A phenylalanine on a helix of the target, a DUF2795 domain-containing protein from Nitrososphaerota, offers a broad aromatic surface to an approaching nanobody. All structures and binding effects described here are predicted by computation, with no experimental measurement behind them.

Target sequence: MYLDAARMEKFIKKGDLPPVTSSYGIDSLAEVLRDAVFPITKNELVKKHGWKLIDIDLKTRVPASVVLKQLRKESYRSINDVLAELRRRFETQE

Starting nanobody: QVQLVESGGGLVQAGGSLRLSCAASGSISSYVSMGWYRQAPGKQRELVAAIYYDGSIKYADSVKGRFTLSRDNAKNTVYLQMNSLKPEDTAVYYCNVKLLRDYWGQGTQVTVSS

Predicted structure:
């Protein structure tokens, strides 16, 4: 959704940033990794894309590196390879 | 597969202190935030204190100056030191860890009597 200048200023004044992607959580990560070139190592993925902001929820934005540093494999063949690991490990509790 | 182990709740007289602990188990090397929420009967769960990935700490206005959040990075543990406790601090306190979603502990009761 598009935010006008007045709403943007309100978020900045409160220390909140507006959403930077169209999704939340793992889907927001998927969005910012669309231009990643595979195969790629975990370290290169963090280095080249970890700076990109993702939306964890409506109020929370973080660099993708916060999530990407959780990855366990040394290298990944595709974006789906990355996302499958993260879904398996982190999208449920218990 | 994140598990949160909470401890330190109980019954205390007004003006007293308690220290809550929360250890996050599992292979977590970083998180968006770690901290504490609380919920009193009939009220919404509210943030008490959280430490964020960038090291910043946020406190609810009602606890600022009385509660101190600290973190032991080596143990993946956060502590909430609660001083000058008031009856209005009575609630179930929940440990929270945020990464791709929120993870919650089972909660620990804190009861402050007058």
């Amino acid at each position: 959704m598009y935010l006008d200048a007045a709403r943007m200023e309100k978020f900045i004044k409160k220390g909140d940033l507006p959403p930077v992607t169209s999704s939340y959580g793992i889907d927001s990560l998927a969005e910012v990794l669309r231009d990643a070139v595979f195969p790629i190592t975990k370290n290169e993925l963090v280095k080249k894309h970890g700076w990109k902001l993702i939306d964890i929820d409506l109020k929370t934005r973080v660099p993708a590196s916060v999530v990407l540093k959780q990855l366990r494999k040394e290298s990944y063949r595709s974006i789906n390879d990355v996302l499958a690991e993260l879904r398996r490990r982190f999208e449920t509790q218990e | 597969q994140v598990q949160l182990v909470e401890s330190g709740g109980g019954l205390v007289q007004a003006g007293g202190s308690l220290r809550l602990s929360c250890a996050a188990s599992g292979s977590i090397s970083s998180y968006v935030s770690m901290g504490w929420y609380r919920q009193a009967p009939g009220k919404q769960r509210e943030l008490v204190a959280a430490i964020y990935y960038d090291g910043s700490i946020k406190y609810a206005d009602s606890v600022k100056g009385r509660f101190t959040l600290s973190r032991d990075n080596a143990k993946n543990t956060v502590y909430l030191q609660m001083n000058s406790l008031k009856p209005e601090d009575t609630a179930v306190y929940y440990c929270n860890v945020k990464l791709l979603r929120d993870y919650w502990g089972q909660g620990t009761q804190v009861t402050v009597s007058s």

Numbering runs sequentially along each chain rather than following an antibody scheme. The phenylalanine is target F90, met by L99 and L100 of the binder's CDR3 loop. Serines in CDR1 hydrogen-bond around target Q70, while binder V32 rests against target I56 and V62, and binder K98 forms a salt bridge with target D57. This nanobody is the initial working design, and every change is made to the binder.

The first variant changes S to N at position 29 and V to L at position 32, and the calculation strongly disfavors it. Binder S29 had hydrogen-bonded to target K69 and Q70, and V32 had supplied hydrophobic packing. The variant cannot be placed reliably on the target, so its contacts are unknown and neither change can be singled out.

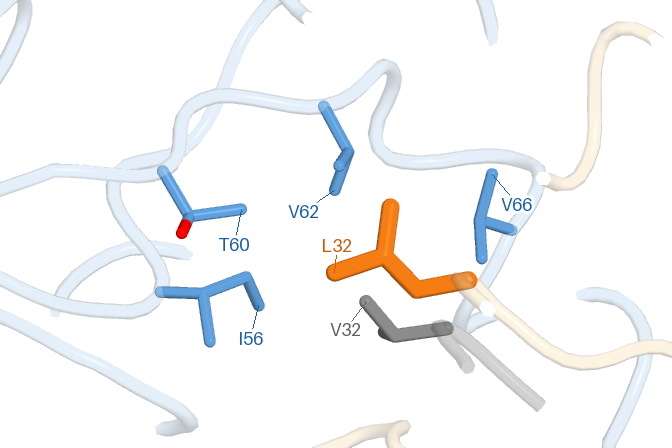
V to L at position 32 near target I56 and V62, with the old side chain gray, the new one orange and target residues blue. Each close-up shows one of several predicted models, with close polar atoms joined by dashes; the text goes by what most predictions agree on, which may be fewer bonds.

Changing I to T at position 28 and S to G at position 29 is favored. The isoleucine only grazed target Q70, whereas the threonine bonds to it through its backbone. Glycine gives up the serine's hydrogen bonds, and binder S27 and S30 also lose bonds, so the gain may reflect how the loop settles. Both changes enter the working design.

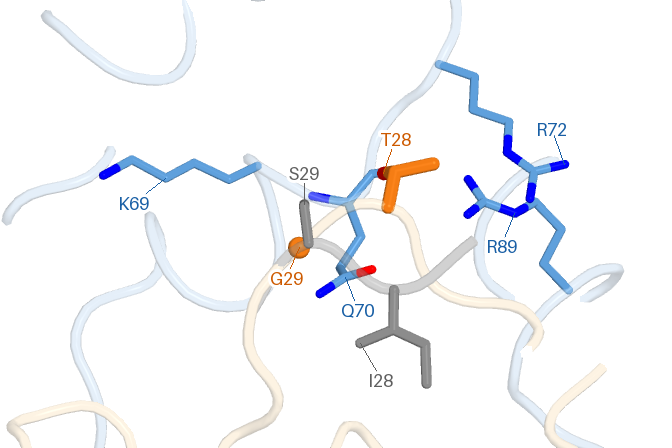
I to T at position 28 and S to G at position 29, with target K69, Q70 and R72.

V to F at position 32 is strongly disfavored. The ring lies against target T60 and V62, abandoning I56. Binder Y53 loses target V62 and binder K98 loses target I56, suggesting that the extra bulk displaces its neighbors.

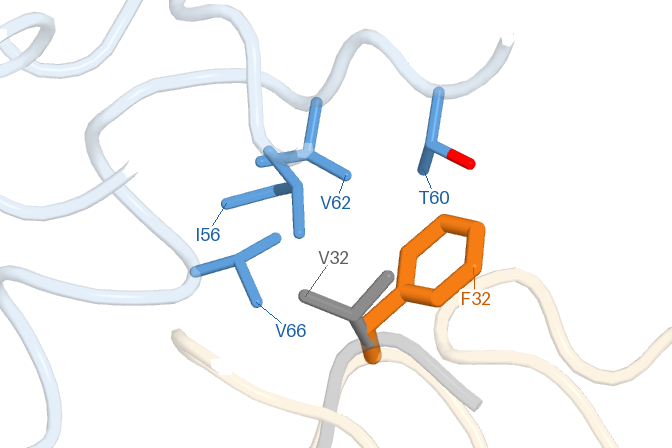
V to F at position 32, with target I56, T60 and V62.

The next variant pairs T to D at position 28 with L to Q at position 99 and is heavily disfavored. Aspartate trades the backbone bond to target Q70 for a salt bridge with target R89. Glutamine keeps the leucine's contact with target F90 but leaves Q70. A loosened hold on Q70 or a polar amide in hydrophobic surroundings could be responsible.

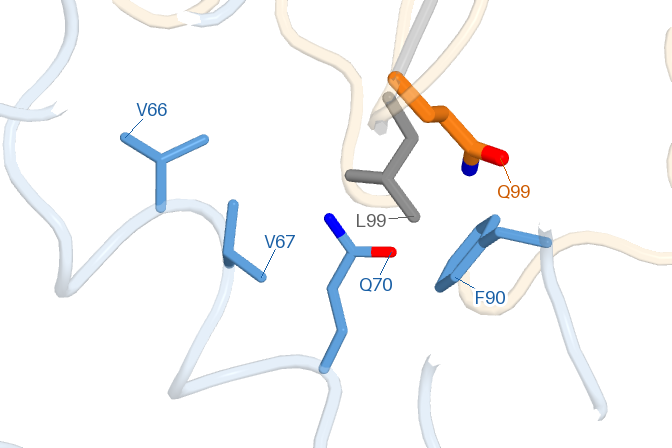
L to Q at position 99, with target V67, Q70 and F90.

With G to R at position 26 and D to T at position 102, the design is disfavored. Arginine, like glycine, hardly reaches the target. Threonine removes a negative charge near target D57, which ought to help, and hydrogen bonds appear elsewhere. However, binder L100 and Y103 both come off target F90, which may cost more.

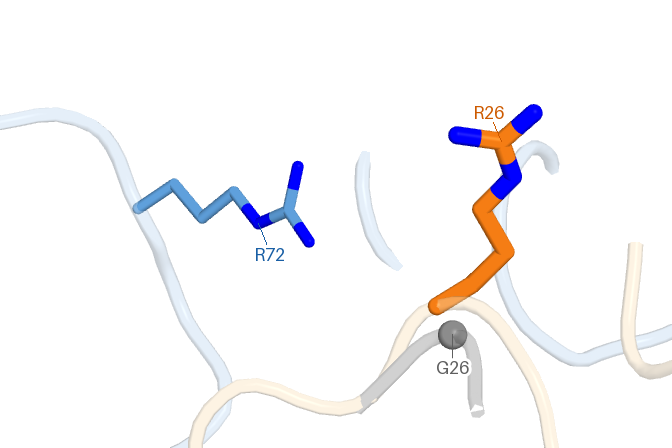
G to R at position 26, with target R72.

T to I at position 28 restores the starting residue, and the calculation disfavors it. The backbone bond to target Q70 disappears, as does that between binder W104 and target Q93. Because binder G29 stays, this reversal shows that threonine makes a predicted contribution of its own.

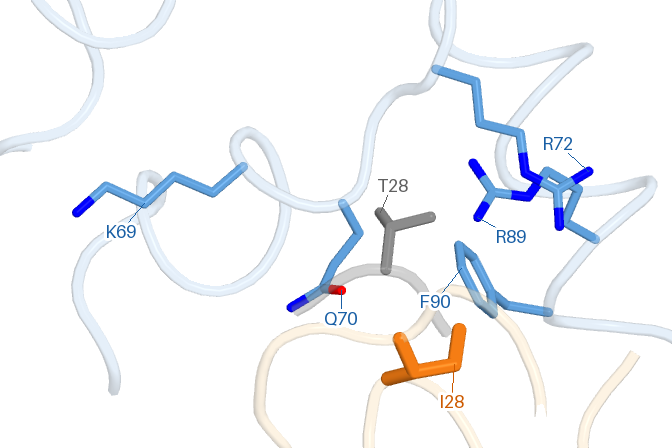
T to I at position 28, with target Q70, R72 and R89.

Combining S to Q at position 27 with V to H at position 32 is strongly disfavored. The serine had bonded to target Q70 and the valine had covered target I56 and V62. No dependable arrangement emerges for the variant, leaving no new contacts to explain the result.

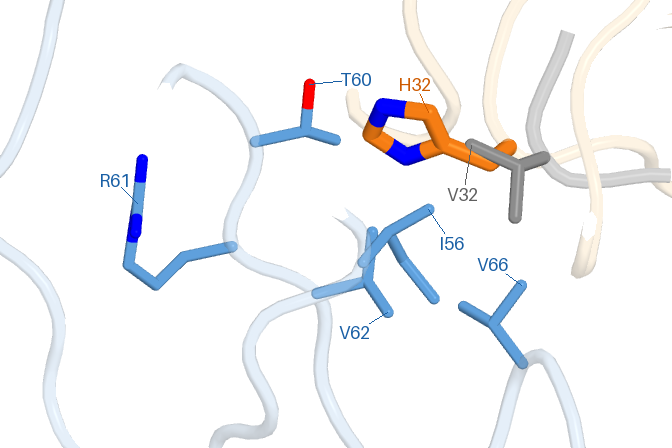
V to H at position 32, with target I56, T60 and V62.

V to R at position 32 is disfavored by a wide margin. Arginine retains the contacts with target I56 and V62 and adds T60, but binder K98 loses both its packing against target I56 and its salt bridge to D57. A long, positive side chain plausibly crowds or repels the lysine.

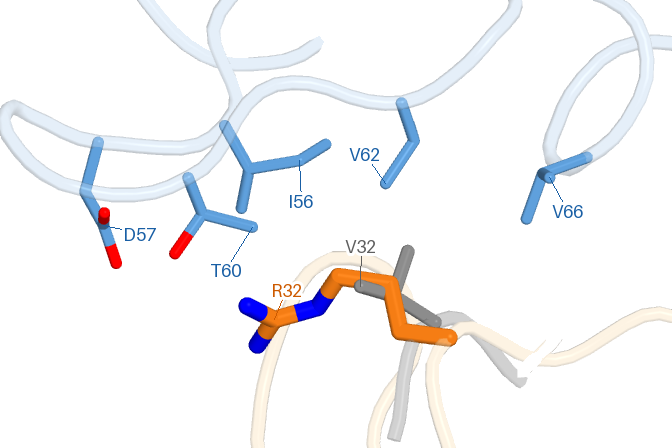
V to R at position 32, with target I56, D57 and V62.

Next comes L to F at position 100, which the calculation favors. Leucine already touched target G25, I26, V67 and F90, and phenylalanine keeps these while reaching target L29 and L86. The ring appears to fill a hydrophobic pocket more completely, outweighing some packing lost by binder R101 and Y103. F100 joins the working design.

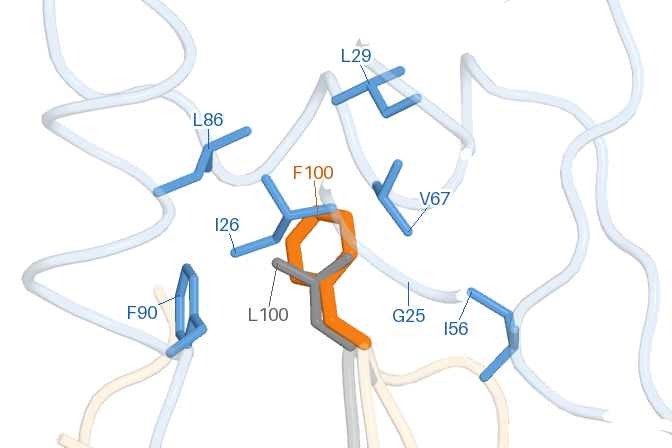
L to F at position 100, with target I26, L29, V67, L86 and F90.

A variant carrying S to F at position 27 and F to L at position 100 is disfavored. The new ring leans on target F90 but forfeits the serine's bond to Q70, while leucine withdraws from target L29 and L86. Since this undoes a favored change, the effect of position 27 cannot be read separately.

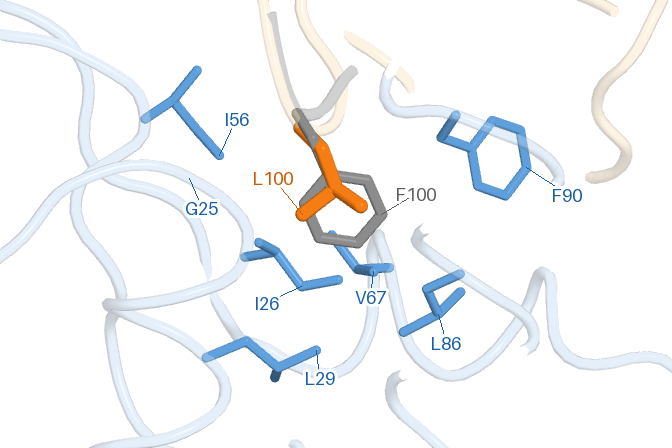
F to L at position 100, with target I26, L29, L86 and F90.

On its own, S to V at position 27 is disfavored. Valine has no hydroxyl to offer target Q70 and makes only faint contact. Binder Q1 and T28 also lose bonds to the target backbone, so the serine may help position the surrounding polar network.

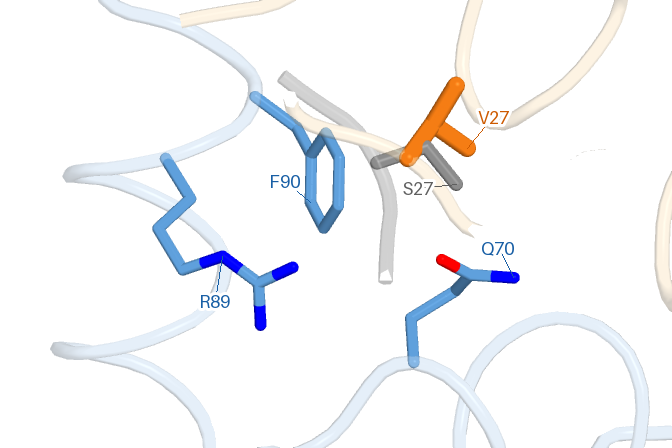
S to V at position 27, with target Q70, R89 and F90.

Changing V to Y at position 32 is sharply disfavored. Like phenylalanine, tyrosine shifts from target I56 to T60 while keeping V62. Binder K98 again loses target I56, and binder F100 loses target L29, consistent with too little room for a ring here.

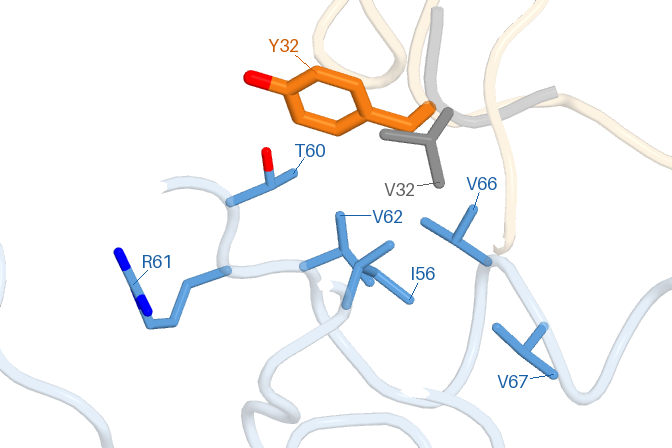
V to Y at position 32, with target I56, T60 and V62.

Together, T to N at position 28 and D to E at position 102 are neither favored nor disfavored. Asparagine bonds to target K69 and Q70 but drops the threonine's contacts with R72 and R89. Glutamate no longer sits steadily near the like charge of target D57. Gains and losses seem to cancel, and neither change is kept.

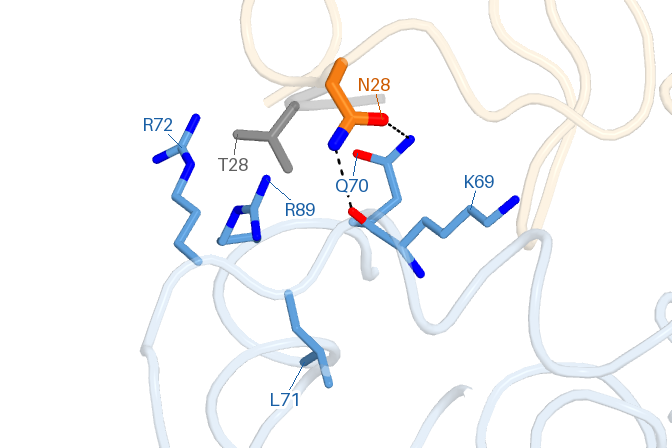
T to N at position 28, with target K69, Q70, R72 and R89.

G to N at position 26 leaves the calculation essentially unmoved. Where glycine made little contact, asparagine hydrogen-bonds to target R72, but binder T28 loses its bond to target R89 and binder R101 its bond to target E91. The exchange looks even, and the working design retains glycine.

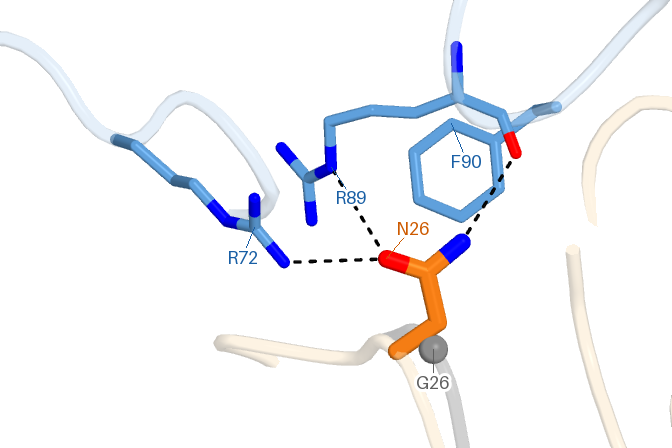
G to N at position 26, with target R72, R89 and F90.

Pairing L to F at position 99 with Y to Q at position 103 is strongly disfavored. Phenylalanine adds target V67 to the leucine's contacts, but glutamine loses the tyrosine's bond to the target F90 backbone and its packing against Q93. Binder Q1, V2 and T28 shed contacts too. Crowding by the ring, loss of the tyrosine or both could account for this.

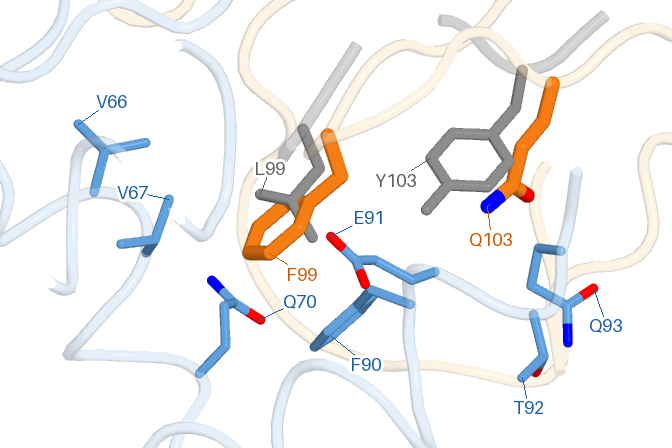
L to F at position 99 and Y to Q at position 103, with target V67, Q70, F90 and Q93.

S to T at position 27 with R to F at position 101 gives a disfavored variant. Despite its hydroxyl, threonine does not reproduce the serine's bond to target Q70. Phenylalanine rests against target E91, where arginine had bonded to the backbone, and binder T28 loses target R72 and R89. Either change may contribute.

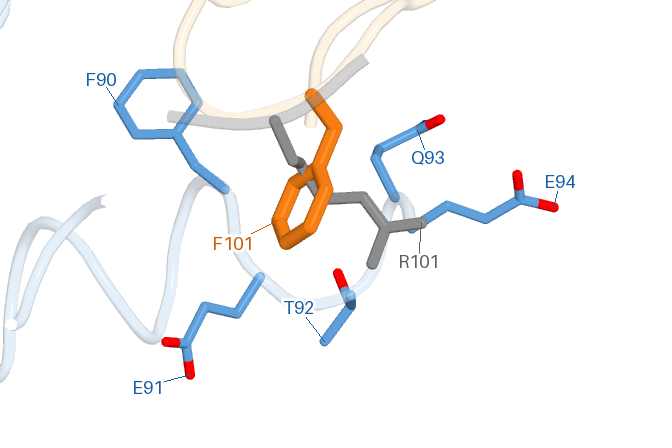
R to F at position 101, with target F90, E91 and Q93.

The best design overall carries I to T at position 28, S to G at position 29 and L to F at position 100. The calculation strongly favors it over the start and models its interface with confidence.

Final nanobody: QVQLVESGGGLVQAGGSLRLSCAASGSTGSYVSMGWYRQAPGKQRELVAAIYYDGSIKYADSVKGRFTLSRDNAKNTVYLQMNSLKPEDTAVYYCNVKLFRDYWGQGTQVTVSS

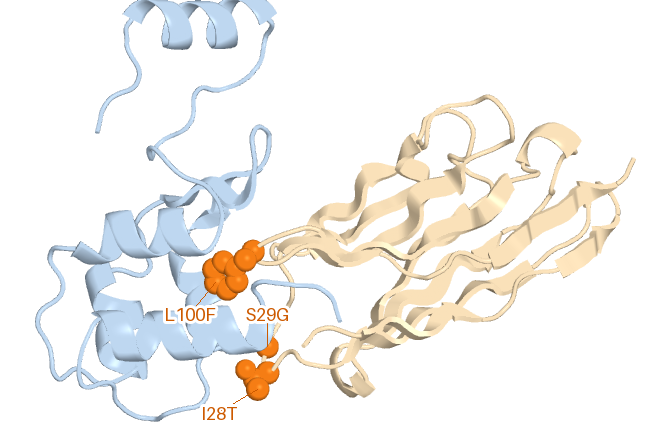
The whole final complex, with the target pale blue, the binder pale orange and side chains that differ from the start as orange spheres.

Against this target, the predictions favor phenylalanine at binder position 100, reaching into the pocket lined by target I26, L29, V67, L86 and F90. Around target Q70, they favor a CDR1 of small residues: serine at 27 and threonine at 28 for hydrogen bonding, accompanied by glycine at 29, whose separate effect is untested. Binder L99, R101 and Y103 contact target F90 and its neighbors and appear worth keeping, although each is changed only in combination.

At binder position 32, the predictions favor compact, hydrophobic valine against target I56 and V62, leaving binder K98 free to pack and to pair with target D57. Every variant with a larger residue there is strongly disfavored. Beyond that bulk, the changes to avoid are those that replace serine at 27 or gain a local contact while loosening the modelled hold on target Q70 or F90.